Side-chain changes in a minibinder against a Gordonia phosphoglycerate mutase family protein

Target sequence: MLLIVAGRTAPNRAVVFGGEHDDLDDRGRRDVALIPGRRPELSRLPGRSVLRVGPEPSVRQSAELVTALPAGRPGSGVPAGLAVDPRLATLDIGSWRGLTPEQIPAHDLGAWFADPAATPHGGESVSGFVERIVAHVSTLDPSVTLVVAKAVAQALLCPRPEEYFATEVKPASLHRL

Starting binder, 68 residues: SDEELEEYVKELLREIFRWLADEPFDPEGRIFEPEDEEEYEELSERYRRLYDKLKRELIAALKKAASQ

The two are predicted to dock like this:
Amino acid sequence: MLLIVAGRTAPNRAVVFGGEHDDLDDRGRRDVALIPGRRPELSRLPGRSVLRVGPEPSVRQSAELVTALPAGRPGSGVPAGLAVDPRLATLDIGSWRGLTPEQIPAHDLGAWFADPAATPHGGESVSGFVERIVAHVSTLDPSVTLVVAKAVAQALLCPRPEEYFATEVKPASLHRL
Amino acid sequence: SDEELEEYVKELLREIFRWLADEPFDPEGRIFEPEDEEEYEELSERYRRLYDKLKRELIAALKKAASQ
């Protein structure tokens, strides 16, 4: 199963919690557009390949850029229309949306990054999020290609919830699950 | 010990920036790869200030929790 990580958004540089509603920035668009050229298997996908795309704007934009392959690829197997999958939604960080780390009590900030069961923001815990994503993806046909936010990719690539934040995933990257 | 706490907090800060900024950040080593010089100047100062502030606050919070 192929996994495409969405490109960068402008709030990433601002170090702000959230970003699920933001568009790709210029670097994000450039980086994602280069994925097909660096991964020839994307231009050779079988006619039955289906993209399953997370619901975030930047994720959908990333999927559109990846499927905009060079001219002369009729019948490439890229599906007409993108299948948006709401169950691939990124982590719900509750009341921290739009806040900087400076605006959060240090004790709560530390607990979030150290304890996968913590919900200091009232949203999803890391352990609950990882379980939700892994359980859903395990039901999918292994021939699909996922396009997801970085936090979702971390959930799929981490060995266990305790290692979630230690699992490095770059925007606009490609992985094989 | 204070040395062990500082190393733990440095590891937390590495995770915070990796997760929020989507770029590696370590003020004692590699800061990040900017688009241009203007971005580097703006972000490096802001990231350094944030890192130093959070480091102090996280250390203080963890010491307070340990004394309870």
């Amino acid at each position: 199963m192929l996994l495409i990580v969405a490109g960068r958004t402008a709030p990433n540089r601002a170090v702000v919690f959230g970003g699920e509603h933001d568009d790709l920035d210029d670097r994000g668009r450039r980086d994602v557009a280069l994925i097909p050229g660096r991964r020839p298997e994307l231009s050779r996908l079988p006619g039955r390949s289906v993209l399953r795309v997370g619901p975030e704007p930047s994720v959908r934009q990333s999927a559109e850029l990846v499927t905009a392959l060079p001219a002369g690829r009729p019948g490439s197997g890229v599906p007409a229309g993108l299948a948006v999958d709401p169950r691939l939604a990124t982590l719900d960080i509750g009341s921290w949306r739009g806040l900087t780390p400076e605006q959060i009590p240090a004790h709560d900030l530390g607990a979030w990054f150290a304890d996968p069961a913590a919900t200091p923001h009232g949203g999803e815990s890391v352990s609950g999020f990882v379980e939700r994503i892994v359980a859903h993806v395990s039901t999918l046909d292994p021939s699909v290609t996922l396009v997801v936010a970085k936090a979702v990719a971390q959930a799929l690539l981490c060995p266990r919830p305790e290692e979630y934040f230690a699992t490095e995933v770059k925007p606009a990257s490609l992985h094989r699950l | 010990s204070d040395e062990e706490l500082e190393e733990y907090v440095k590891e937390l800060l590495r995770e915070i920036f990796r997760w929020l900024a989507d770029e590696p950040f370590d003020p004692e080593g590699r800061i990040f790869e900017p688009e241009d010089e203007e971005e580097y100047e703006e972000l490096s100062e802001r990231y350094r200030r944030l890192y130093d502030k959070l480091k102090r606050e996280l250390i203080a919070a963890l010491k307070k929790a340990a004394s309870q």

The binder's two helices and connecting loop lay across a mixed site. Target V15, F17, P101, L109, F113, Y164 and F165 offered nonpolar surface, while R13, R27, R30, K150, E102 and E168 supplied charge. All structures and binding outcomes here were computed, and none was measured.

W19→F, in the first helix, was predicted to favor binding. Tryptophan had sat among target F17, W112, F113, Y164 and F165. Phenylalanine kept these neighbors and the backbone hydrogen bond to target K150, and added L91, but gave up hydrogen bonds to Q154 and Y164. Nonpolar fit apparently mattered more than those bonds. This mutant became the current lead.

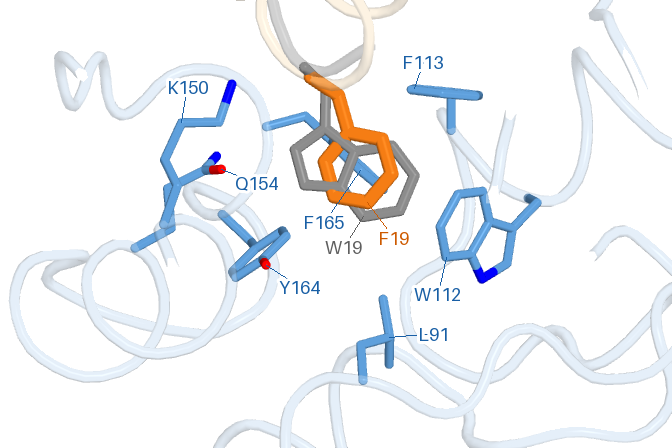
Binder W19→F among target L91, W112, F113, Y164 and F165, with the old side chain gray, the new one orange and target residues blue. Here and below, any dashes link polar atoms that lie close in one sampled model; only those that persist from model to model count as bonds in the text.

With D22→W, E39→Y and L50→N, the binder's predicted hold was much weaker. The original residues had paired with target K150, paired with R8 and R13, and covered V15 and E102, respectively. The mutant had no reliable placement, leaving its contacts and the cause unclear.

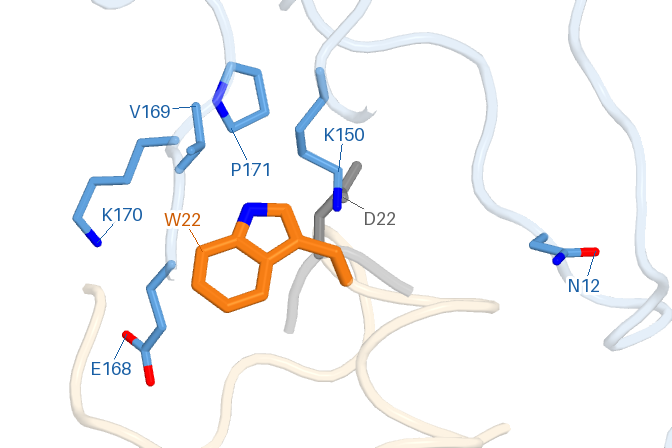
Binder D22→W near target N12, K150 and P171.

A61→G, in the second helix: computed binding deteriorated against the current lead. Alanine had rested on target A106, which glycine only grazed, and binder D22 lost its salt bridge to target K150. The missing methyl group and glycine's poor helix propensity may both have contributed.

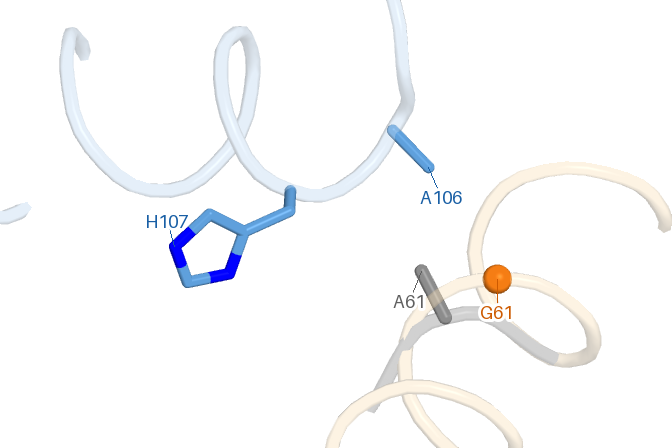
Binder A61→G beside target A106 and H107.

D22→G, Y47→R and E57→D together favored binding in the model. Glycine in the loop gave up the salt bridge to target K150. Binder R47 preserved tyrosine's contacts with the target R13 backbone and V15, and position 57 still only brushed A106. Elsewhere, binder F17 reached target V15, L20 made a backbone hydrogen bond to target N12, and E33 paired with target K170. Glycine may have let the loop settle differently, though no change was isolated. All three were carried forward.

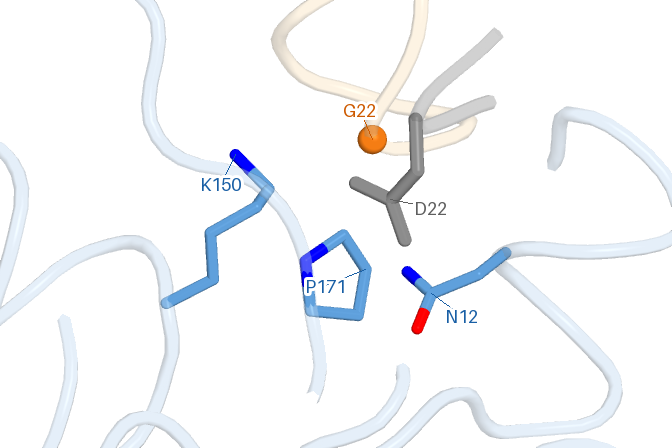
Binder D22→G near target N12, K150 and P171.

In the P34→E, E42→D, K53→I and D57→H mutant, the modelled grip was far weaker. Binder H57 settled against target A106, but I53 largely withdrew from E102, E34 made no lasting contact, and the shorter D42 lost the salt bridge to R13. Pairings with target R8 and R30 also disappeared, suggesting a wider disturbance along the basic patch.

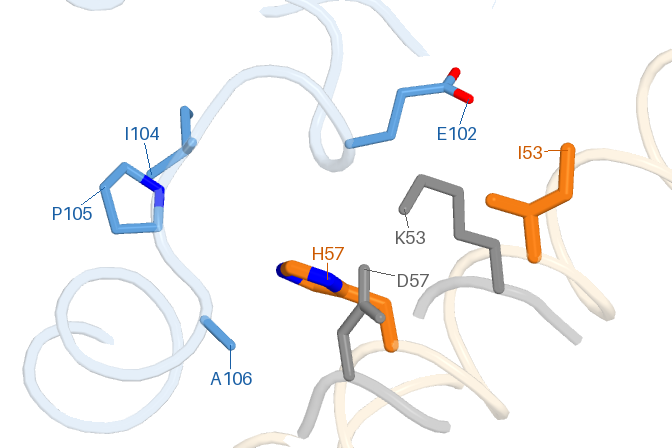
Binder D57→H and K53→I near target E102 and A106.

L12→A, R18→D and L54→H: predicted binding fell far below the current lead. The leucines had covered target F113, P101 and E102, while arginine had lain against E168. No dependable complex emerged. Aspartate near target E168 or polar histidine against P101 could have been responsible.

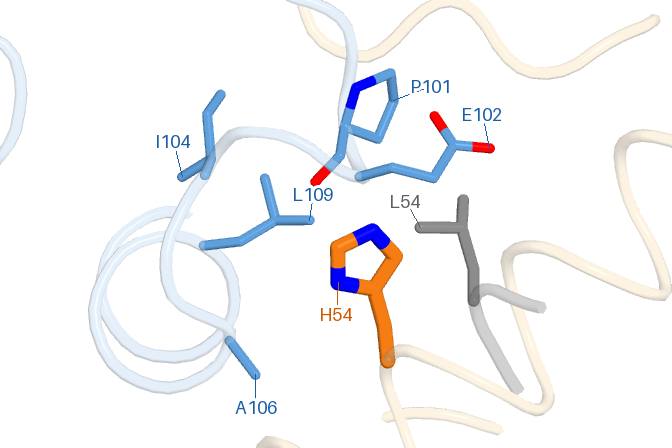
Binder L54→H near target P101, E102 and L109.

R18→L, E33→D and L43→D had a roughly neutral influence on predicted binding. Binder L18 kept the contacts with target K150 and E168 but lost the hydrogen bond to the F165 backbone. Binder D33 paired with target R27 instead of K170, and D43 added a salt bridge to R13. Binder R14 gained one to target E168 as E35 lost its own to R30, so gains and losses may have cancelled. The lead stayed.

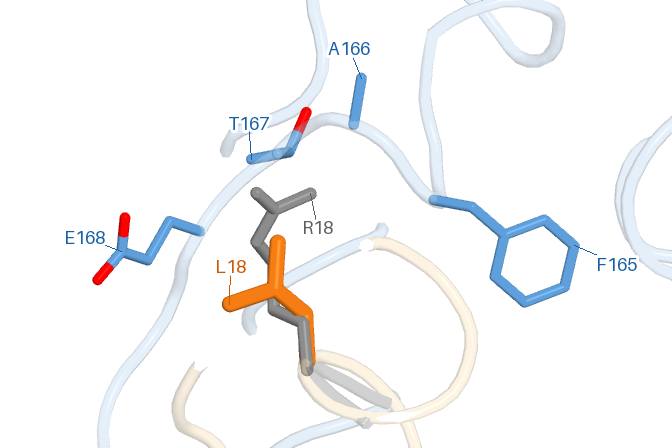
Binder R18→L beside target F165 and E168.

With P34→A, L54→F and A61→W, the expected hold was much weaker, and the binding position was uncertain. Proline had skimmed target R27, while leucine and alanine had fitted against P101, E102 and A106. The larger rings may have crowded that face.

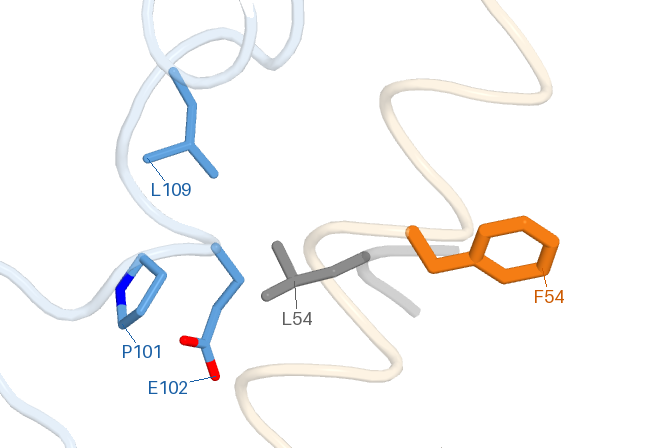
Binder L54→F, overlaid on the earlier design's pose, near target P101, E102 and L109.

Y8→N, L12→A, R18→M and E39→H: computed binding held about steady, and the lead was kept. Binder positions 8 and 12 left target A114 and F113, and H39 lost the salt bridges to R8, R13 and R27. Binder M18 retained target K150 and E168. New contacts, binder R14 with target E168 and binder E15 with target F113, perhaps compensated. L12→A was thus tolerable in this company.

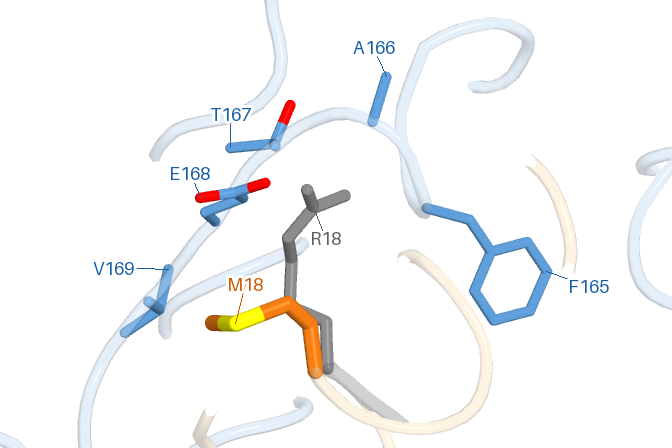
Binder R18→M beside target F165 and E168.

L12→S, E39→L and E42→Q strongly disfavored binding in the prediction, which yielded no trustworthy pose. Leucine had touched target F113, and both glutamates had paired with R13. Since the previous mutant tolerated losing binder E39, removing both acids together may have been the problem.

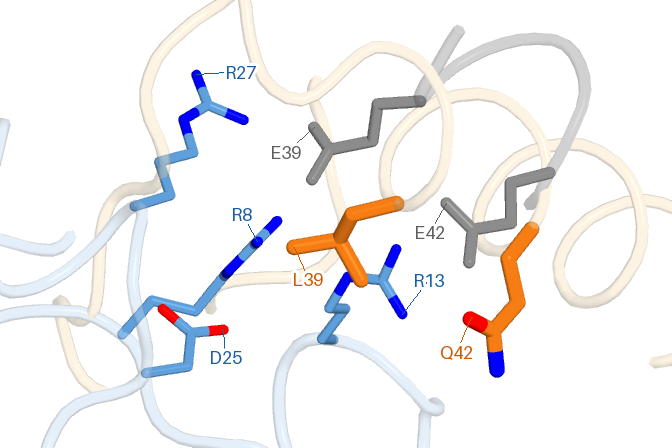
Binder E39→L and E42→Q, overlaid on the earlier design's pose, near target R8, R13 and R27.

In the R18→L, L20→E, L50→A and L54→F mutant, the predicted hold was far weaker, with no settled placement. Binder L20, L50 and L54 had jointly covered target V15, F17 and P101. Adding charge and reshaping this nonpolar cluster seemed a likelier cause than R18→L, which had been tolerated earlier.

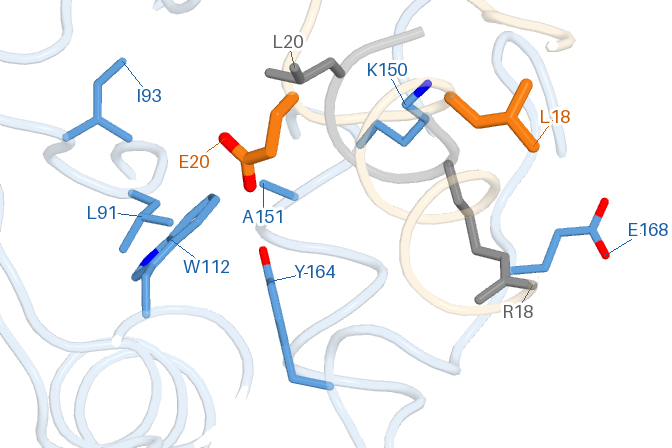
Binder L20→E and R18→L, with target L91, W112, K150, Y164 and E168.

F19→V, E33→W and P34→D: modelled binding deteriorated sharply. Valine reached only target F113 and F165, losing the rest of the pocket and the backbone bond to K150. Binder W33 lost target R27 and K170, although D34 paired with R27. An underfilled pocket plausibly accounted for part of the drop.

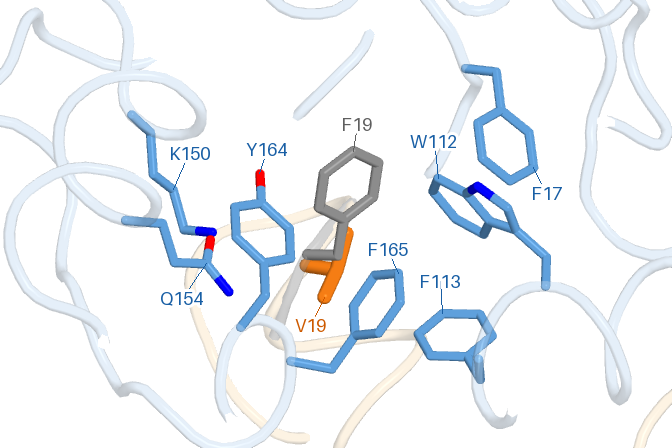
Binder F19→V among target F17, W112, F113, Y164 and F165.

L12→N, E42→M, L50→F and K53→R were predicted to disfavor binding heavily. The replaced residues had met target F113, R13, V15, P101 and E102. The mutant could not be placed with confidence, so the effects of lost charge and added bulk remained unresolved.

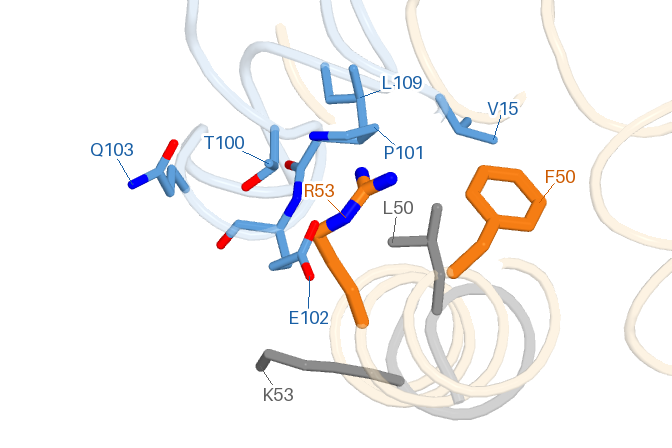
Binder L50→F and K53→R, overlaid on the earlier design's pose, near target V15, P101 and E102.

With E11→K, R18→L, E28→D and G29→N, the computed hold was stronger. Binder positions 11, 28 and 29 made no persistent target contact before or after, and L18 again kept target K150 and E168. Binder R14 paired with target E168, as in the other comparable mutants with leucine or methionine at 18, and R46 bonded to the target V15 backbone. These indirect gains may explain the result. All four changes entered the current lead.

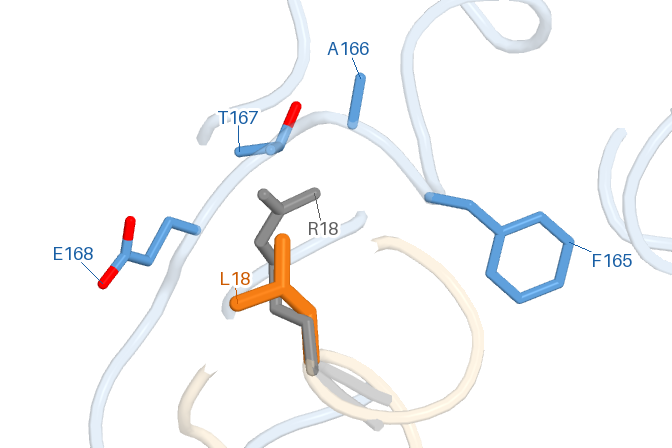
Binder R18→L next to target F165, A166 and E168.

A65→E: predicted binding stayed about level and the change was not kept. Alanine had stood clear of the target and glutamate only brushed H107, consistent with a peripheral position.

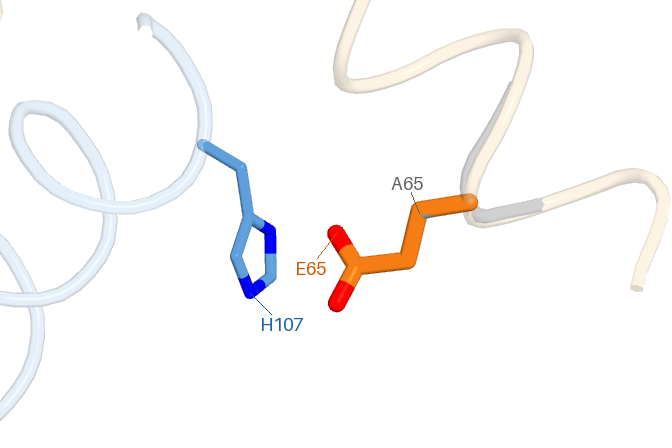
Binder A65→E near target H107.

The best design carried E11→K, R18→L, W19→F, D22→G, E28→D, G29→N, Y47→R and E57→D. It had a confidently modelled interface and was predicted to bind far better than the start.

Final binder: SDEELEEYVKKLLREIFLFLAGEPFDPDNRIFEPEDEEEYEELSERRRRLYDKLKRDLIAALKKAASQ

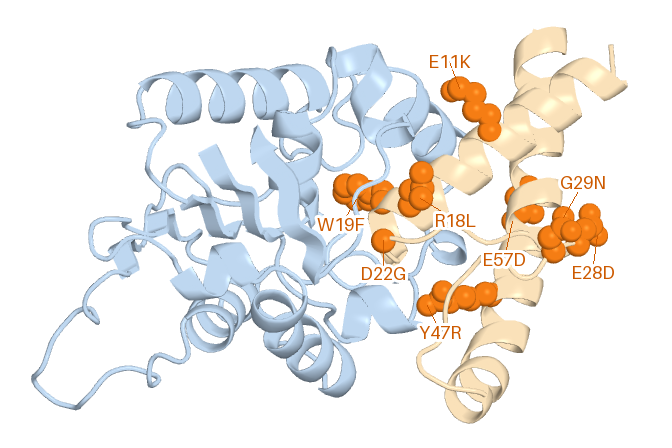
The final complex, with the target pale blue, the binder pale orange and side chains that differ from the start as orange spheres.

For this target, the predictions favored phenylalanine at binder position 19 in the aromatic pocket, leucines at 20, 50 and 54 over target V15, F17 and P101, and alanine at 61 against A106. Around that core they favored binder glutamates at 35, 39 and 42 facing the target's arginines, leucine at 18 with R14 pairing to target E168, and glycine at 22, with R46 and R47 bonding to the target backbone. They argued against glycine at 61 and, on evidence from combined changes only, against a small residue at 19, polar or bulkier replacements in the leucine cluster, and losing the reach or charge of E42.